# Shaping a minibinder against an FrmR family regulator

The target is a DNA-binding transcriptional regulator of the FrmR family, from Bacillota.

Target sequence: MSSKKGEHNHEHDSGHIHSHVHYHSPEIKKKQINRLSKAIGHLNHVKTMIEEDEDCADVLMQLSAVNSALKSLGKEIINEHMTHCIIHAIEDGDTTAVEEFQKAVQKFI

Starting binder sequence: GFSRKNAELLLRAAETMLQIVEAFPGSADGSAEIELIAGGDEDADEEVVYRMLRRRVRLLPKILDASRSVQEEFKRRLRSNIRHFRSLLQ

Modelled complex:
């Protein structure tokens, strides 16, 4: 006689995760990696500009553009994590997860 | 009312959203328009406030792309929530 009826998983009640390492859909991960790769390529260009003694104002303009791209990427990462981290912490009553996320945001901004 | 733990969580979430909107303002004429839900948060029970704040968390990406006036109204509501949650924790 099977007792499978009436056995429902309890894993949802204990399935929240405090880790800041999140697995993403392959599409989101690919998009983030592509944006980061573009910033790395742009930084390599800035490095070459400095090696070739290009004008300081031009170097700073390009470095500022890279900084803006990285800040925009950080904003997307923050937004993606906000929904999952904060809502799960609120539902589970986990003040430590919210405080850790708040500190990470403060350090980045 | 609220448990102390839940009031603390709601406070931290509202503070974090406010910090994010202040740090990443959109352009002066942001392209996204969002209807913000009016709320009487002073008398709402805990479950209603949870749902409202959860909804605001889900709206945050759109708020960052919204017009300045929408962003200022969102921040005003967050500041009101923060004052309320702080009063609950005293």
């Amino acid at each position: 006689m099977s007792s499978k009826k009436g056995e429902h998983n309890h894993e949802h009640d204990s399935g929240h995760i405090h880790s800041h390492v999140h697995y993403h859909s392959p599409e989101i991960k690919k998009k983030q990696i592509n944006r980061l790769s573009k910033a790395i390529g742009h930084l390599n260009h800035v490095k070459t500009m400095i090696e070739e003694d290009e004008d300081c104002a031009d170097v700073l303009m390009q470095l500022s553009a890279v900084n803006s791209a990285l800040k925009s990427l950080g904003k997307e990462i923050i937004n993606e994590h906000m929904t999952h981290c904060i809502i799960h912490a609120i539902e589970d009553g986990d003040t430590t997860a919210v405080e850790e996320f708040q500190k990470a945001v403060q350090k980045f901004i | 009312g609220f448990s102390r733990k839940n009031a603390e969580l709601l406070l931290r979430a509202a503070e974090t959203m406010l910090q994010i909107v202040e740090a990443f303002p959109g352009s002066a004429d942001g392209s996204a328009e969002i209807e913000l839900i009016a709320g009487g948060d002073e008398d709402a029970d805990e479950e209603v406030v949870y749902r409202m704040l959860r909804r605001r968390v889900r709206l945050l990406p759109k708020i960052l792309d919204a017009s300045r006036s929408v962003q200022e109204e969102f921040k005003r509501r967050l500041r009101s929530n923060i004052r309320h949650f702080r009063s609950l924790l005293q």

All structures and binding effects here are model predictions, so experiments might show something different.

## The binder's first helix

Are L9H and M17L together deleterious to binding? Yes, the pair is predicted to be deleterious, and the starting design stays. Binder Leu9 becomes a more polar histidine, and Met17 a branched leucine. Neither design has a reliable placement on the target, so contacts cannot explain the difference.

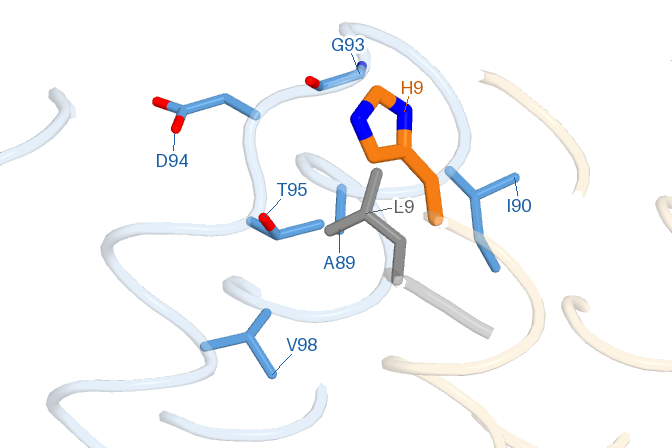
L9H near target Ile90, Gly93 and Thr95, with the old side chain gray, the new one orange and target residues blue. Only one of the repeated predictions is pictured each time, with dashes for its possible hydrogen bonds; only those that persist from model to model count as bonds in the text.

Is the A13V variant predicted to bind more strongly? Yes, it appears to bind far more strongly, and becomes the best design so far. The previously unplaced binder settles with its Val13 against target Ile90 and Val98. Valine's two extra methyl groups plausibly fill a hydrophobic gap that alanine leaves open.

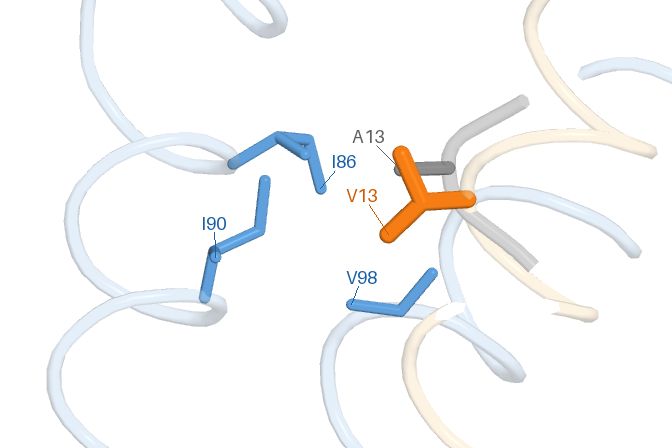
A13V beside target Ile86, Ile90 and Val98.

What does Q19E do to complex formation? It is predicted to disfavor it strongly. Binder Gln19 rests against target Gln106, but with glutamate the complex has no dependable arrangement. The two side chains are similar in shape, which points to the new negative charge as the likely problem.

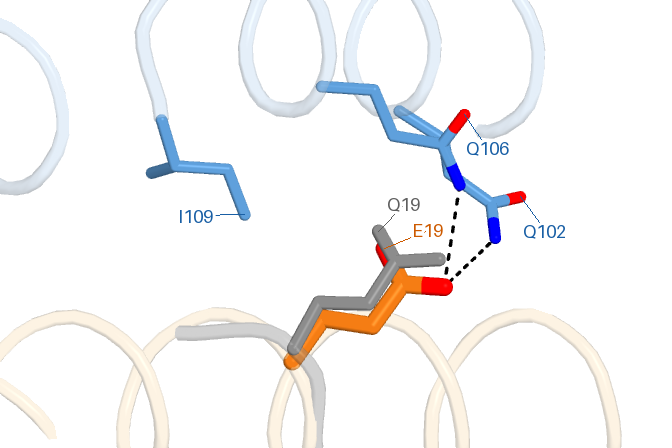
Q19E with target Gln102, Gln106 and Ile109.

## The loop and the second helix

Do F24Q and V57W give the target a stronger partner than the best design so far? No, a much weaker one is predicted. Binder Phe24 lies against target Lys75, Ile78 and Ile109, while binder Val57 meets target Met82 and Ile87. With one made polar and the other bulky, the binder loses its defined position, and either replacement could be responsible.

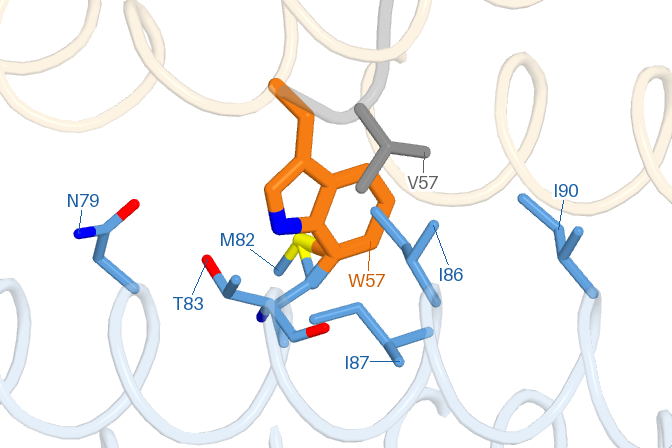
V57W among target Met82, Thr83, Ile86 and Ile87.

Would D65K hurt the binder's grip? Yes, it is expected to weaken binding sharply. Binder Asp65 forms a salt bridge with target Lys75. Lysine would turn that attraction into repulsion, which may explain why no convincing complex emerges.

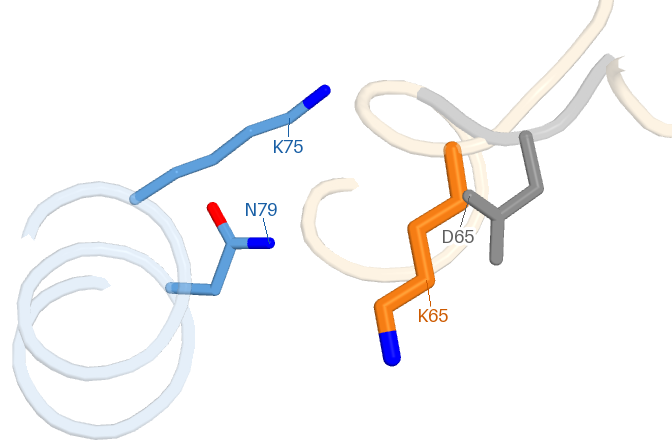
D65K near target Lys75 and Asn79.

Is this binder improved by Y50W? It appears not; predicted binding worsens. Binder Tyr50 hydrogen-bonds to the backbone of target Ile90 and Glu91, whereas tryptophan keeps only the packing against Ile90. Binder Thr16 gains contact with target Met82, but binder Arg54 loses its salt bridge to target Glu91, and binder Pro61 leaves target Thr83. The larger ring may be nudging the second helix.

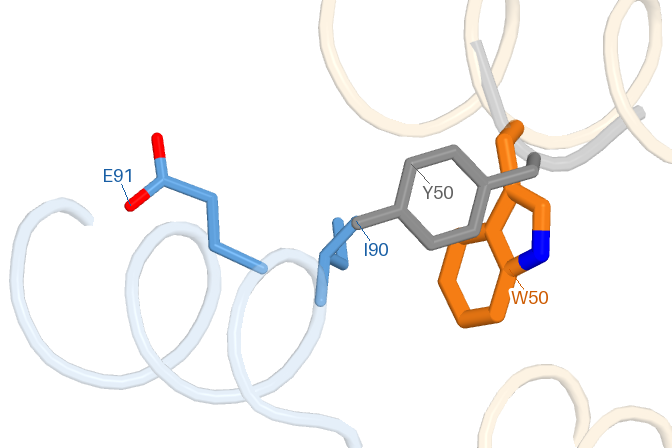
Y50W beside target Ile90 and Glu91.

Is V57I deleterious to binding? Yes, it is predicted to be severely so. Binder Val57 sits against target Met82 and Ile87, and adding a single carbon leaves the binder's placement uncertain. Both side chains are hydrophobic and branched, so a shortage of room is the likely cause.

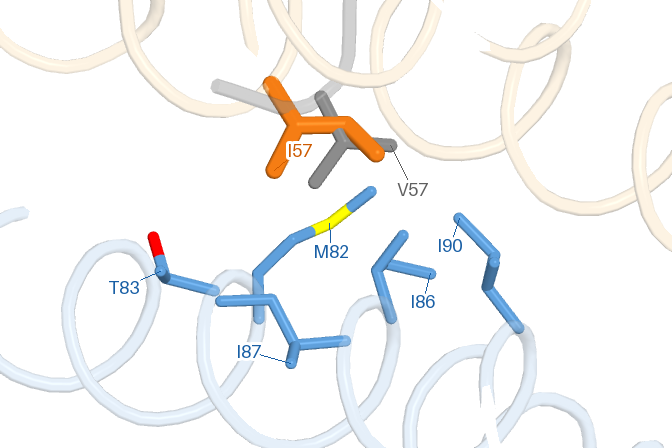
V57I with target Met82, Ile86 and Ile87.

Is the F24M variant predicted to bind more strongly? No, it appears to bind far more weakly, with no settled arrangement. Methionine keeps this binder loop position hydrophobic, but its flexible chain may be a poor substitute for a broad, rigid ring against target Lys75, Ile78 and Ile109.

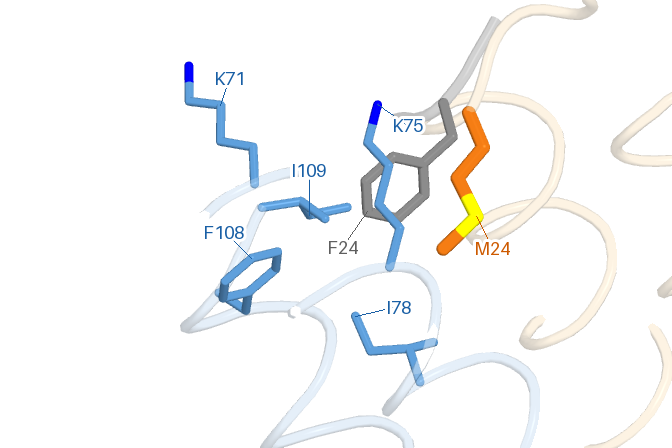
F24M near target Lys75, Ile78 and Ile109.

How do F24D and P61F affect complex formation? It is predicted to be heavily disfavored, and the binder cannot be reliably placed. Aspartate puts a charge where the binder's ring meets target Ile78, while phenylalanine adds bulk where binder Pro61 touches target Asn79 and Thr83. This variant cannot separate the two effects.

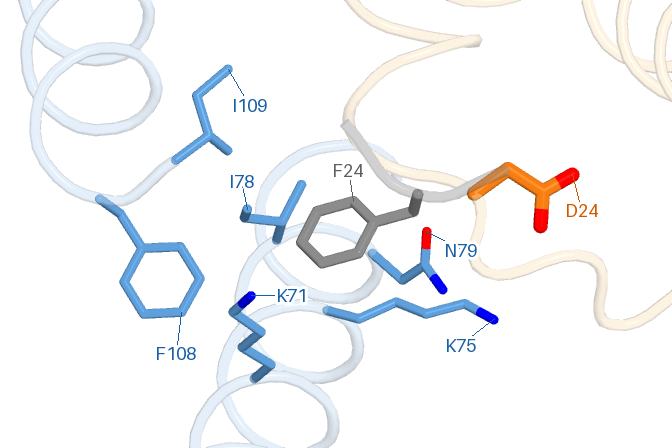
F24D, laid onto the earlier design's pose, with target Lys75, Ile78 and Ile109.

## The hydrophobic middle of the interface

Does T16L give the target a stronger partner? Yes, a stronger one is predicted, and the replacement joins A13V in the best design so far. On the binder's first helix, Thr16 contacts target Phe101. Leucine keeps that contact and also reaches target Met82, Ile86, Gln102 and Val105, suggesting that a longer, nonpolar side chain suits this largely greasy patch. Binder Gln19 also gains a hydrogen bond to target Gln106, and the backbone of binder Ala23 gains one to target Lys71.

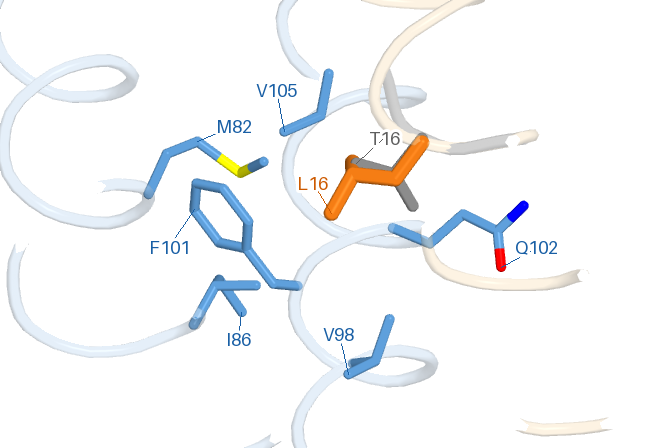
T16L among target Met82, Ile86, Phe101, Gln102 and Val105.

Would Y50R with V57A hurt the binder's grip? Yes, modelled binding weakens. Binder Arg50 preserves tyrosine's packing and backbone hydrogen bond at target Ile90. Binder Ala57 trades valine's contacts with target Met82 and Ile87 for Ile86 and a backbone hydrogen bond to Thr83, while binder Leu16 shifts from target Val105 to Val98. Looser packing may contribute, though neither replacement is tested alone.

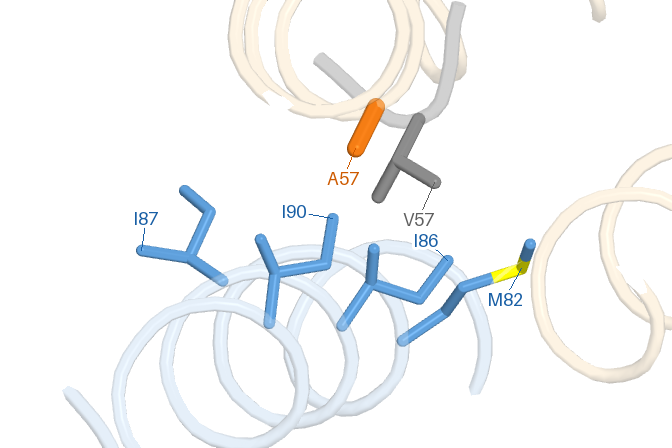
V57A beside target Met82, Ile86 and Ile87.

Is this binder improved by R58W? It appears not; computed binding is much worse. Tryptophan retains binder Arg58's contact with target Ile87 and adds Thr83. However, the binder's Glu15 and Tyr50 lose their hydrogen bonds to the target, and its Arg54 comes away from target Ile90. Accommodating the ring may disturb the wider interface.

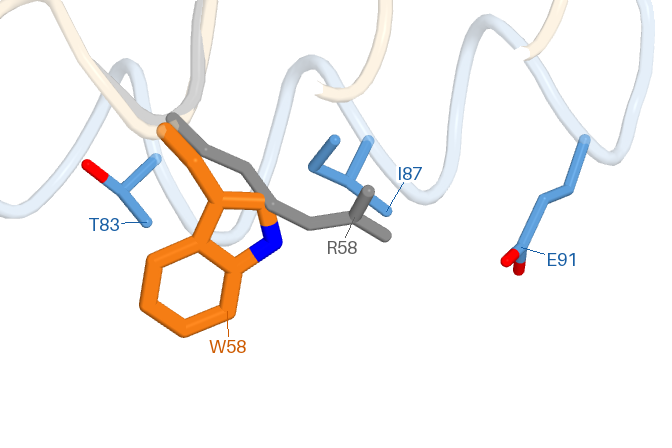
R58W with target Thr83, Ile87 and Glu91.

Are A23E and V57Y together deleterious? Yes, the predicted damage is large, and no clear binding arrangement survives. Binder Ala23, which touches target Ile109 and bonds to Lys71, becomes longer and charged. Tyrosine may overcrowd valine's place against target Met82 and Ile87, consistent with V57I, but the glutamate could contribute too.

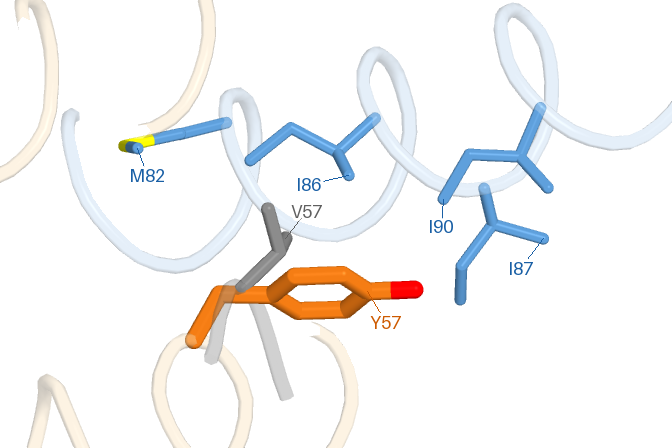
V57Y near target Met82, Ile86, Ile87 and Ile90.

Is the M17N variant predicted to bind more strongly? No, it appears far weaker and lacks a trustworthy placement. Binder Met17 only grazes target Met82, so direct contacts explain little. A short, polar asparagine might destabilize the first helix or the binder's own core.

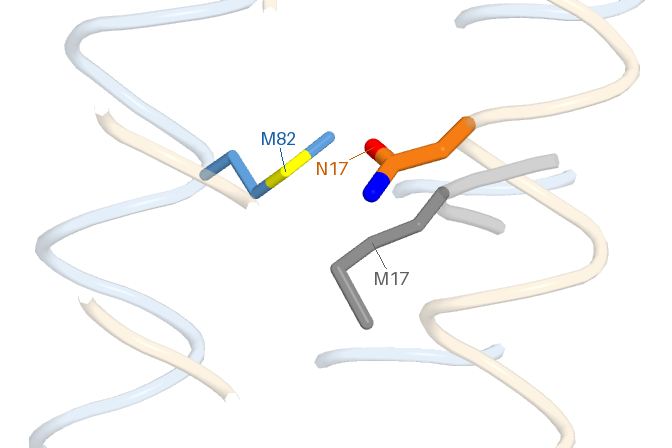
M17N beside target Met82.

## Along the helices and out to the rim

What do A23G and R58P do to complex formation? They are predicted to disfavor it greatly. Binder Gly23 only brushes alanine's partners, target Lys71 and Ile109, and binder Pro58 gives up arginine's contact with target Ile87. Some packing appears elsewhere, but the binder's Glu15 and Tyr50 lose their hydrogen bonds. Glycine and proline both tend to destabilize helices, so either could be at fault.

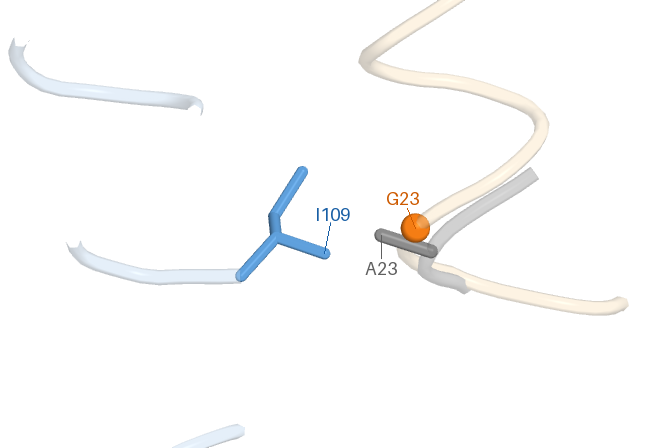
A23G next to target Ile109.

Does F24Q alone give the target a stronger partner? No, a far weaker one is predicted. In the best design so far, binder Phe24 lies against target Lys71, Lys75 and Ile78, and with glutamine the complex becomes uncertain. As with methionine, the likely loss is a flat surface for the isoleucine and the lysines' hydrocarbon stems to rest on.

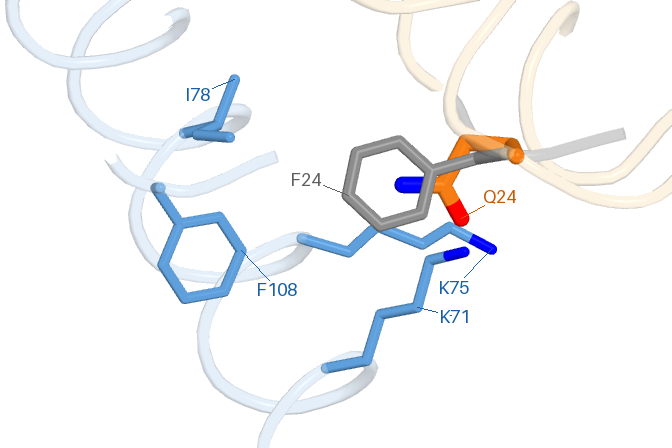
F24Q, laid onto the earlier design's pose, with target Lys71, Lys75 and Ile78.

Would V13Y with R58E hurt the binder's grip? Yes, binding is expected to weaken greatly. Binder Tyr13 keeps target Val98, trades Ile90 for Ile86 and Ala89, and hydrogen-bonds to the target backbone at Cys85 and Ile86. Binder Glu58 loses touch with target Ile87. Despite new packing elsewhere, hydrogen bonds from the binder's Glu15, Ala23 and Tyr50 disappear. Either the added bulk or the reversed charge could be shifting the fit.

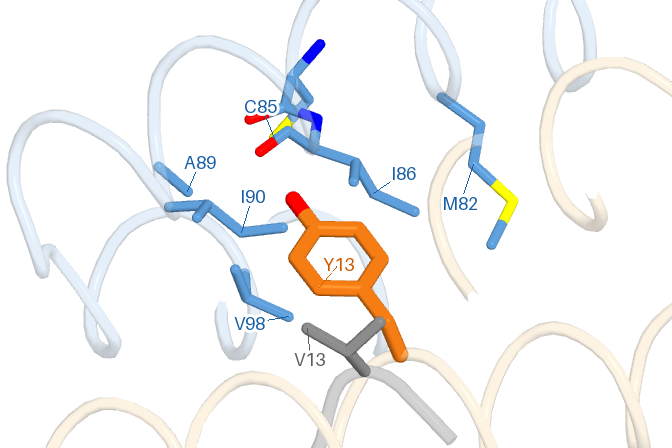
V13Y among target Cys85, Ile86, Ala89, Ile90 and Val98.

Is this binder improved by Q19M and Y50L? It appears so; predicted binding improves, and both replacements are kept. Binder Met19 gives up glutamine's hydrogen bond to target Gln106, but lies along that residue and Gln102 while retaining Val105 and Ile109. Binder Leu50 loses tyrosine's hydrogen bond and only skims target Ile90. Elsewhere, binder Lys5 gains packing against target Gly93, and binder Glu15 loses its bond to target Gln102. Methionine's broader contact may outweigh these losses, but the credit cannot be assigned to either replacement.

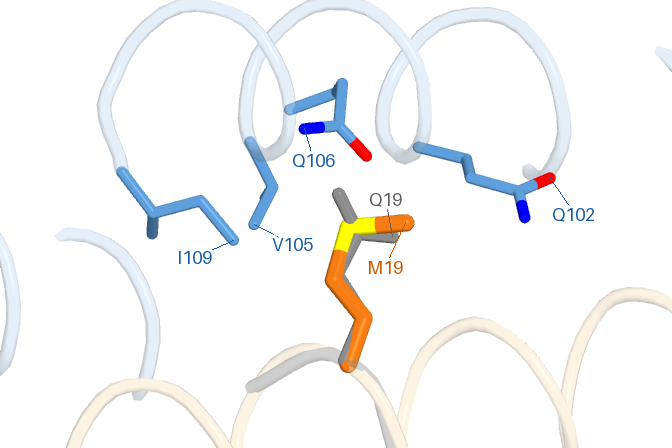
Q19M with target Gln102, Val105, Gln106 and Ile109.

## The whole interface

The best design overall carries A13V, T16L, Q19M and Y50L. Its interface is confidently modelled, and it is predicted to bind far better than the start.

Final binder sequence: GFSRKNAELLLRVAELMLMIVEAFPGSADGSAEIELIAGGDEDADEEVVLRMLRRRVRLLPKILDASRSVQEEFKRRLRSNIRHFRSLLQ

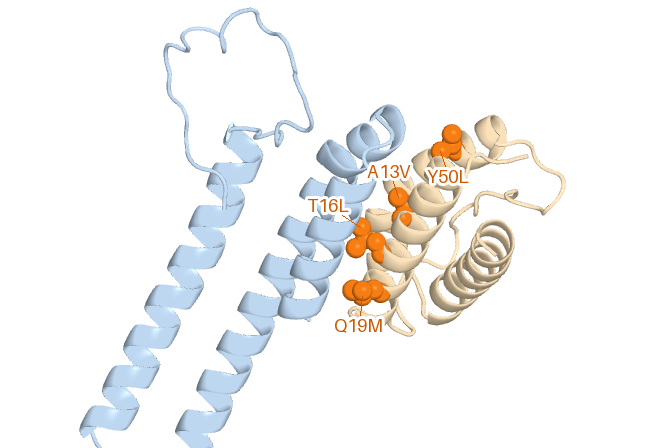
The final complex, with the target pale blue, the binder pale orange and side chains that differ from the start as orange spheres.

The predictions favor a nonpolar face on the binder's first helix: valine at 13 against target Ile90 and Val98, and leucine at 16 reaching target Met82, Ile86, Phe101 and Val105. Methionine at 19 extends that face and is favored in combination with leucine at 50. Beyond this helix, the binder does best with phenylalanine at 24 beside target Ile78, a compact valine at 57 against target Met82 and Ile87, and aspartate at 65 opposite target Lys75.

On the binder, the predictions argue against glutamate at 19, asparagine at 17, lysine at 65, tryptophan at 50 or 58, removing the ring at 24, or enlarging the valine at 57. They favor added hydrophobic bulk only where the target appears to have room for it.